User: The target is a PaaI family thioesterase from Chloroflexota.

Target sequence: MTRMMDYLTGIVRGDIPPPPIEQTLGFRMVAVERGRAVMELTLDDRHANPFGTGHGGLIADLADAAMGAACHSTLADDQKCSTLELKISFLRPALSGVLRAEGKVLKDGRTVSFLECDVTDAGGDLIARATATLLKSRAR

Starting binder: SPAADLGYEGYVDEFLEGLTPEEAREVYEKNQEFIRRLAKRFGLSEERLQELLEEDEEDYQEYLKNN

Folding the sequences together gives this model.
Amino acid sequence: MTRMMDYLTGIVRGDIPPPPIEQTLGFRMVAVERGRAVMELTLDDRHANPFGTGHGGLIADLADAAMGAACHSTLADDQKCSTLELKISFLRPALSGVLRAEGKVLKDGRTVSFLECDVTDAGGDLIARATATLLKSRAR
Amino acid sequence: SPAADLGYEGYVDEFLEGLTPEEAREVYEKNQEFIRRLAKRFGLSEERLQELLEEDEEDYQEYLKNN
Repeated sequence: MTRMMDYLTGIVRGDIPPPPIEQTLGFRMVAVERGRAVMELTLDDRHANPFGTGHGGLIADLADAAMGAACHSTLADDQKCSTLELKISFLRPALSGVLRAEGKVLKDGRTVSFLECDVTDAGGDLIARATATLLKSRAR
Repeated sequence: SPAADLGYEGYVDEFLEGLTPEEAREVYEKNQEFIRRLAKRFGLSEERLQELLEEDEEDYQEYLKNN
């Protein structure tokens, strides 16, 4: 088990606090395994756009966090990854309840990894679908 | 193939583990070319490009030491 996988697993178990930005936004990592991670967000009034639905940028950040965790779960101890590009399609408004973002590694390359993420609501309806290209490099 | 789906068919971004020395040399050369094309496609700085090329070469040298 790598140090990063120990860290991510600790976050899921509640033994380790998540990064401050995830605490601020209310993101919860609820599952992680090599090449896969699930992030959840419970929508509340803080997350609504002026029309009372979940803000698209927030949903994109949730998807990016899930894909980033999934990628980090595959890294060697001396590696890090960062997003080169993210594409997301918003397919249904997010009204209320828990959003679930499942990030998965599609291709684990030497220098880059390709990921996907489906964001669903509590009823299982597809809210958004994302793909991303992440650059792997040494952590200095 | 995943590579074709992502628009870089014919490029190799593969690990060296388990390859013969001949296969590893070919993959290393293709990975170097892939890194240069990646840098051009995403506008990576010359500094970042050189770092990635060096990391890839270090992996290859480590492979040679152990094989």

Model: All structures and outcomes here are computed predictions, not measurements.

User: If the binder acquires Tyr8Arg + Glu14Val + Ile35Leu + Arg48Tyr, which way does predicted binding move?

Model: Downward, most likely. In the starting design, binder Tyr8 rests on target Phe114, Glu14 forms a salt bridge with target Lys107, Ile35 meets target Thr111, and Arg48 grazes target Leu135 and Ser137. Valine cannot keep that salt bridge, but the variant has no reliable pose and no single mutation can be blamed.

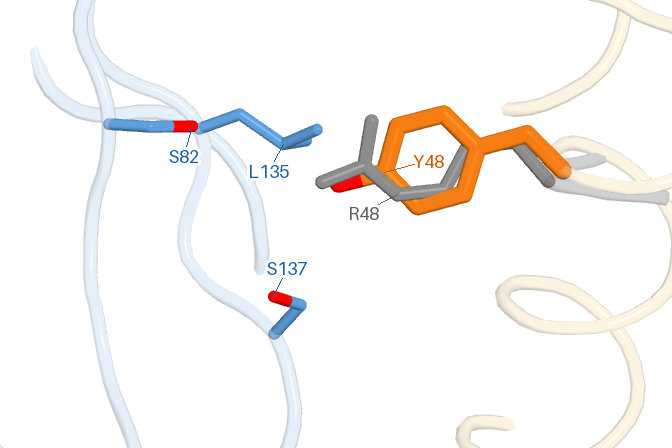
Arg48Tyr near target Leu135 and Ser137, with the old side chain gray, the new one orange and target residues blue. Each close-up shows one of several predicted models, with close polar atoms joined by dashes; the text follows the consensus of the predictions, so the two can differ.

User: Is Leu38Glu + Glu55Asp worth synthesizing, if the goal is a gain in predicted binding?

Model: No, it is predicted to bind far worse. Binder Leu38 in helix 2 lies against target Val112, a greasy spot ill suited to a charge. Binder Glu55 in helix 3 hydrogen-bonds to the backbone of target Arg138, which a shorter aspartate may not reach. Both explanations are inferences, since the variant's placement is uncertain.

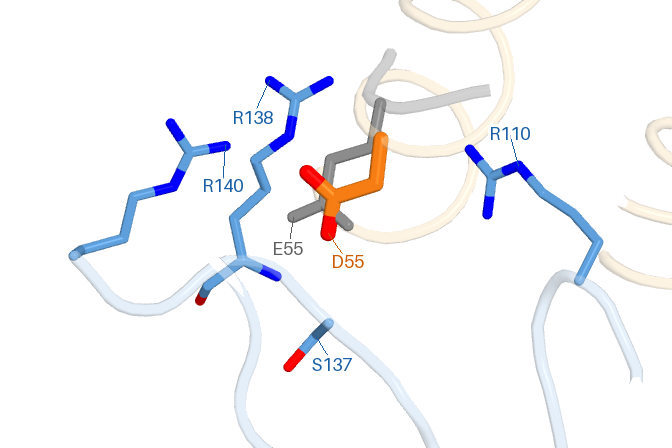
Glu55Asp overlaid on the working design's pose, beside target Arg110, Ser137 and Arg138.

User: Is Asp13Ile + Phe34His expected to enhance binding?

Model: No, predicted binding drops sharply, with no dependable pose. Binder loop residue Asp13 hydrogen-bonds to the backbone of target Arg110, Thr111 and Val112, and isoleucine's side chain cannot accept such bonds. Histidine also makes binder position 34, against target Val112, more polar. Either could matter.

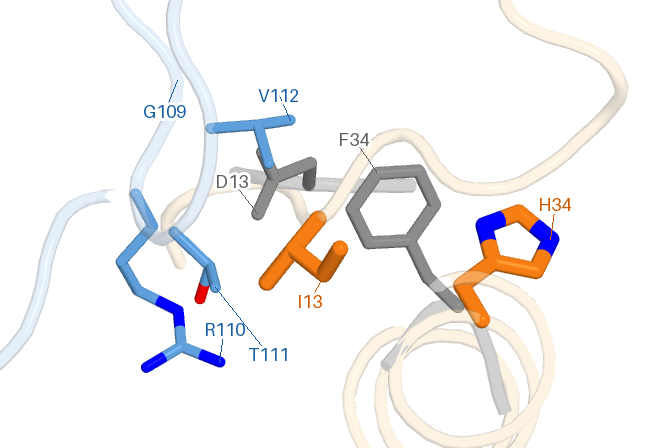
Asp13Ile and Phe34His beside target Gly109, Arg110, Thr111 and Val112.

User: Does Ile35Tyr + Leu52His improve recognition of the target?

Model: No, predicted recognition worsens. Binder Ile35 and Leu52 make nonpolar contacts with target Thr111 and Leu135, respectively. More polar rings may fit those spots poorly, though no trustworthy pose shows how.

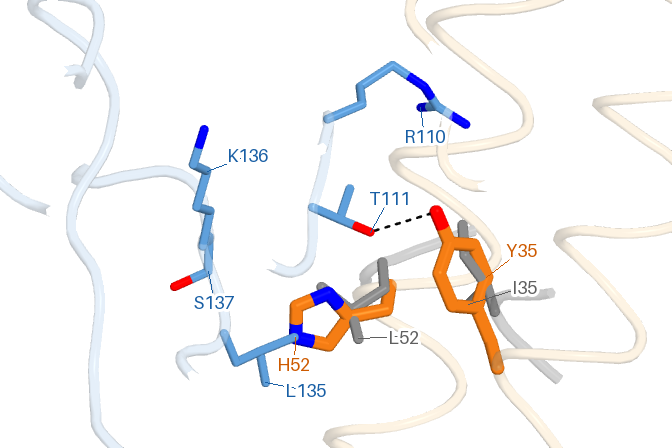
Ile35Tyr and Leu52His near target Thr111 and Leu135.

User: In which direction does Asp13Tyr + Glu14Ala + Phe15Ile + Leu38Phe push binding?

Model: Steeply downward in the prediction, leaving the pose unresolved. The binder gives up the acidic groups of Asp13 and Glu14, along with the Phe15 ring that covers target Asp108, Gly109 and Arg110. It also adds bulk beside target Val112. These effects cannot be separated.

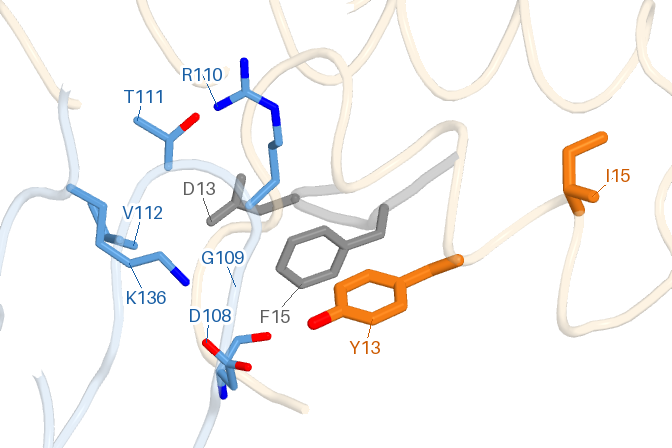
Asp13Tyr and Phe15Ile overlaid on the working design's pose, along target Asp108 to Val112.

User: Is Leu52Ile bad news for binding?

Model: Yes, very bad news in the prediction, with no credible pose. Binder Leu52 sits against target Leu135. Isoleucine is equally large and also greasy, but branches nearer the backbone and favors helices less. This suggests that shape matters here as well as hydrophobicity.

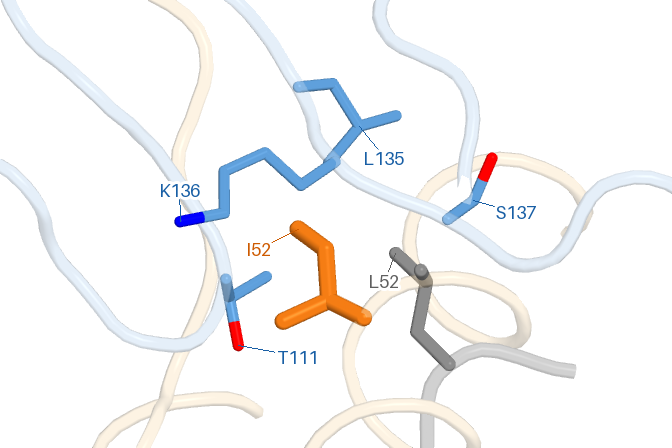
Leu52Ile overlaid on the working design's pose, near target Leu135.

User: Suppose the binder gains Leu38Phe + Glu55Ala. Where does computed binding go?

Model: Far downward, most likely. Phenylalanine at binder position 38 may crowd target Val112, while alanine at 55 lacks the carboxylate to bond with target Arg138's backbone. With no reliable pose, either could be responsible.

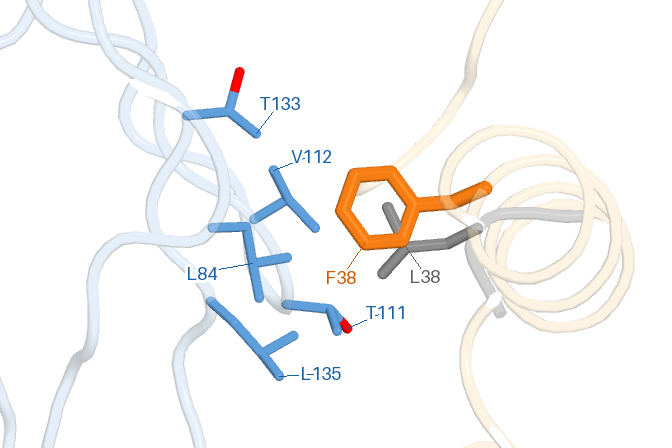
Leu38Phe among target Leu84, Val112 and Leu135.

User: Is Phe34Val worth making?

Model: No, it is predicted to bind worse. Binder Phe34 reaches target Val112, whereas valine makes no lasting contact. Binder Asp13 also loses its hydrogen bond to that residue's backbone, and Glu55 loses its bond to target Arg110. Binder Tyr8 and Val12 newly touch target Lys107, and Asp13 pairs with target Arg110, but these gains apparently fail to replace the ring.

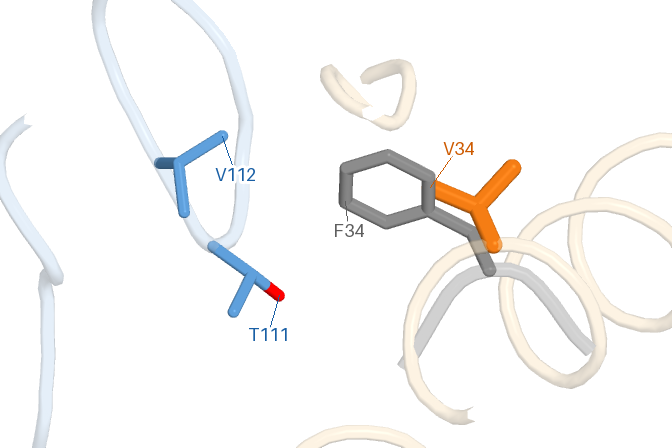
Phe34Val near target Thr111 and Val112.

User: Is Arg41Lys expected to enhance binding?

Model: Yes, it is predicted to, and this variant replaces the starting binder as the working design. Binder Arg41 in helix 2 only brushes target Glu85. Lysine keeps the positive charge but has no steady target contact here, so its contacts do not explain the gain.

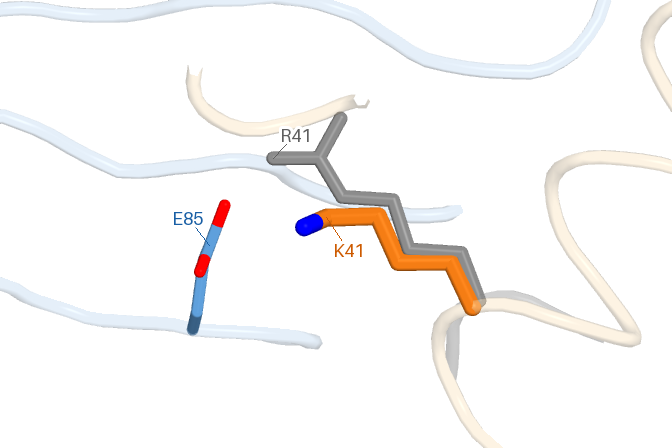
Arg41Lys near target Glu85.

User: Does Leu6Ala + Glu14Gln + Phe34Leu + Arg48Leu improve recognition?

Model: No, predicted recognition worsens greatly. Binder Ala6 still touches target Phe114, but Gln14 trades the salt bridge with target Lys107 for a backbone hydrogen bond to target Arg110. Binder Leu34, like valine before it, loses target Val112. Binder Leu48 gives up the hydrogen bond that Arg48 makes to target Ser137 in the working design. The losses may add up.

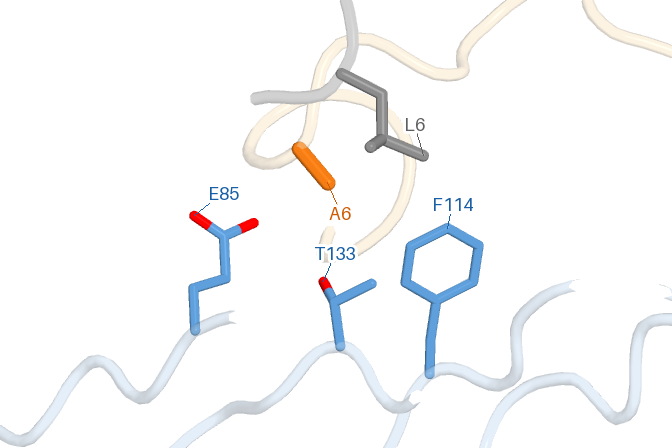
Leu6Ala near target Phe114.

User: Which way does Glu14Phe + Asp59Glu push binding?

Model: Strongly downward, by prediction. Binder Phe14 only skims target Lys107, without the salt bridge. Binder Asp59 pairs with target Arg110 and Arg138, while the longer glutamate keeps only Arg110. Binder Tyr8 gains some packing, but Ile35 leaves target Thr111. Lost charge pairing is a plausible cause.

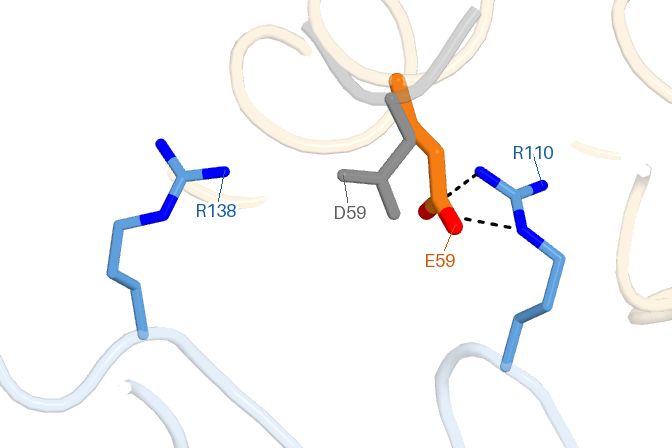
Asp59Glu beside target Arg110 and Arg138.

User: Is Tyr11Gln + Leu38Phe bad news?

Model: Yes, predicted binding is much weaker and the pose is uncertain. Binder Tyr11 hardly meets target Lys107, whereas Leu38 nestles against target Leu84 and Val112 in the working design. Every variant carrying Leu38Phe fares far worse, which suggests crowding, although the mutation never appears alone.

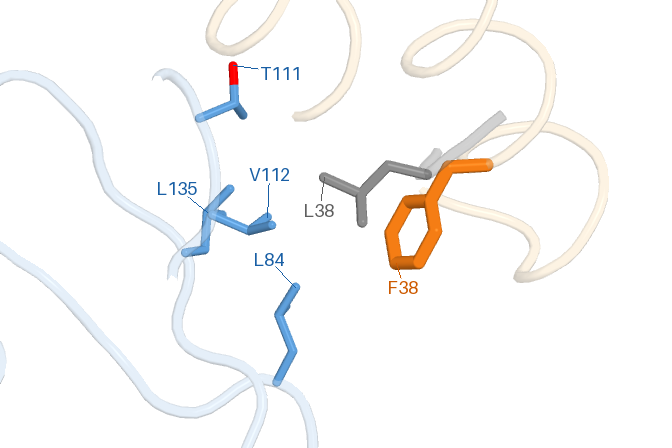
Leu38Phe overlaid on the working design's pose, near target Leu84 and Val112.

User: If the working design acquires Phe15Tyr, where does modelled binding move?

Model: Far downward, most likely. Binder Tyr15 keeps the ring's contacts with target Asp108, Gly109 and Arg110, and adds hydrogen bonds to target Asp108, Lys136 and the Gly109 backbone. Binder Leu38 slips off target Leu84, but the contacts do not readily explain so large a drop. Extra hydrogen bonds need not mean a better design.

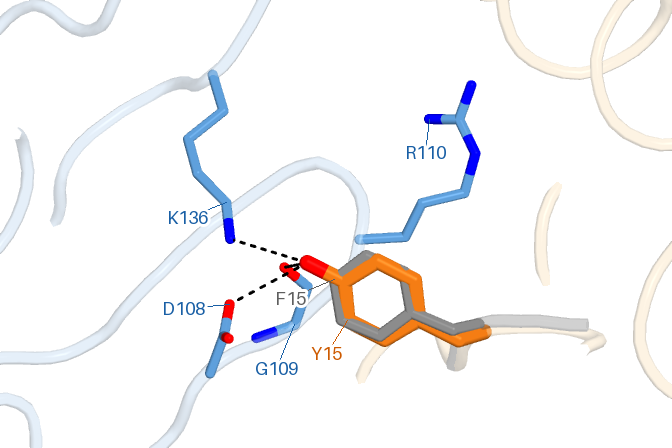
Phe15Tyr beside target Asp108, Gly109, Arg110 and Lys136.

User: Is Phe15Arg + Asp56Leu worth synthesizing?

Model: Yes, likely so: predicted binding improves, and both mutations join the working design. Where phenylalanine only packs, binder Arg15 forms a salt bridge with target Asp108 and hydrogen-bonds to the backbone of target Asp108 and Gly109, despite the like charge of target Lys136 nearby. Binder Leu56 replaces a salt bridge to target Arg110 with packing against it, which arginine's long carbon chain allows. Either mutation could supply the gain.

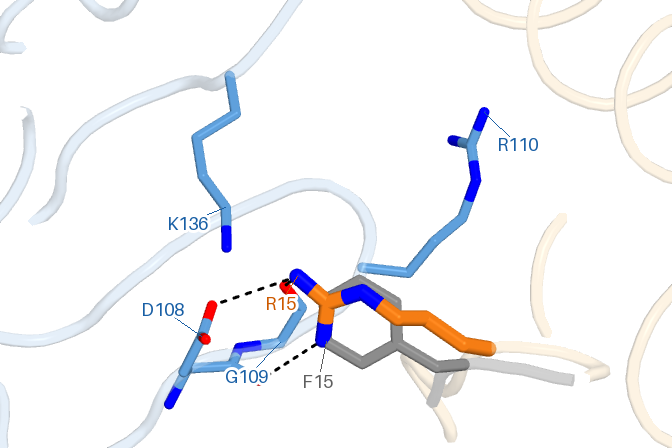
Phe15Arg beside target Asp108, Gly109, Arg110 and Lys136.

User: Is Leu44Met expected to enhance binding?

Model: No, predicted binding is about the same, so the working design keeps leucine. In the loop after helix 2, binder Leu44 grazes target Leu84 and methionine settles against it more fully. That extra contact apparently adds little.

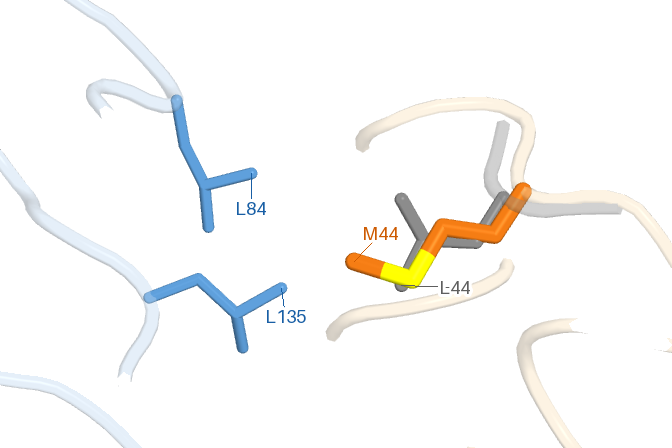
Leu44Met near target Leu84 and Leu135.

User: Does Pro2Val + Ala3Met + Leu16Tyr + Lys65Ala improve recognition?

Model: Yes, predicted recognition improves, and all four enter the working design. In helix 1, binder Pro2 just reaches target Leu106 and Ala3 has no steady contact, whereas Val2 and Met3 both lie against target Lys107. Binder positions 16 and 65 make no lasting target contact before or after, and Leu38 loses target Leu84. The new packing may explain the gain, though no mutation is isolated.

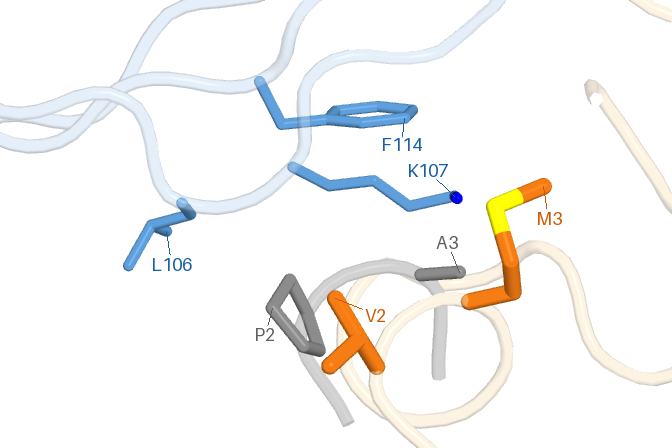
Pro2Val and Ala3Met near target Leu106, Lys107 and Phe114.

User: In which direction does Phe42Met + Leu44Gly + Arg48Tyr + Leu56Ile push binding?

Model: Sharply downward in the prediction, with no dependable pose. The binder loses the Phe42 ring over target Leu84 and Glu85, and Arg48, which hydrogen-bonds to target Ser137. Glycine may loosen the binder's loop, and isoleucine reshapes the side chain facing target Arg110. Any of these could contribute.

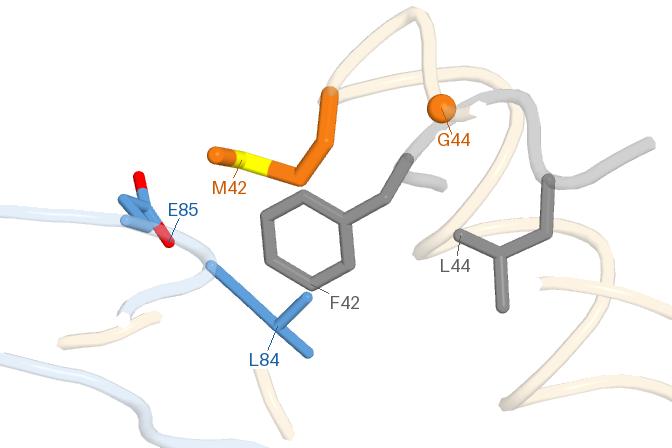
Phe42Met and Leu44Gly near target Leu84 and Glu85.

User: Which design is best overall, and what does this target want?

Model: The best carries Pro2Val + Ala3Met + Phe15Arg + Leu16Tyr + Arg41Lys + Asp56Leu + Lys65Ala. It is predicted to bind far better than the start, with a confidently modelled interface in which binder Lys41 now forms a salt bridge with target Glu85.

Its sequence is: SVMADLGYEGYVDERYEGLTPEEAREVYEKNQEFIRRLAKKFGLSEERLQELLEELEEDYQEYLANN

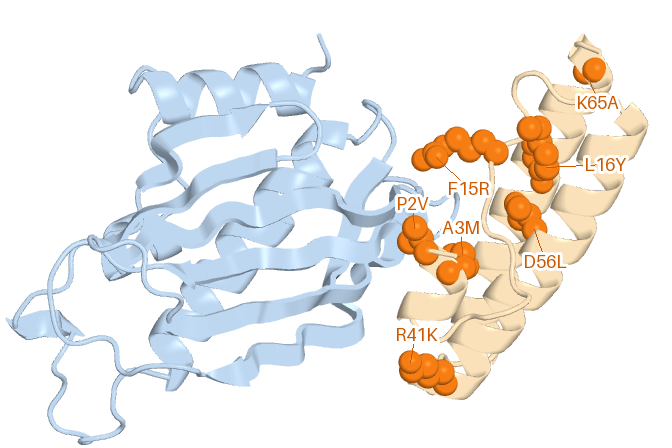
The final complex, with the target pale blue, the binder pale orange and side chains that differ from the start as orange spheres.

Around the target's Gly109 to Thr111 loop and its flanking strands, the predictions favor binder Asp13 for backbone hydrogen bonds, Glu14 opposite target Lys107, and Arg15 opposite target Asp108, accompanied by Leu56 against target Arg110. Binder Glu55, Glu58 and Asp59 supply acidic side chains by target Arg110 and Arg138, and Arg48 bonds to target Ser137.

For packing, they favor binder Phe34 and Leu38 on target Val112, Ile35 on target Thr111, Phe42 on target Leu84, and Leu52 on target Leu135. Binder Leu6 and Tyr8 cover target Phe114, while nonpolar Val2 and Met3 line target Lys107.

The clearest changes to avoid, each predicted to hurt on its own, are valine at binder position 34, isoleucine at 52 and tyrosine at 15. With less certainty, because these mutations come in groups, the predictions also disfavor bulk or charge at binder position 38 and replacing the acids at 13, 14, 55 or 59.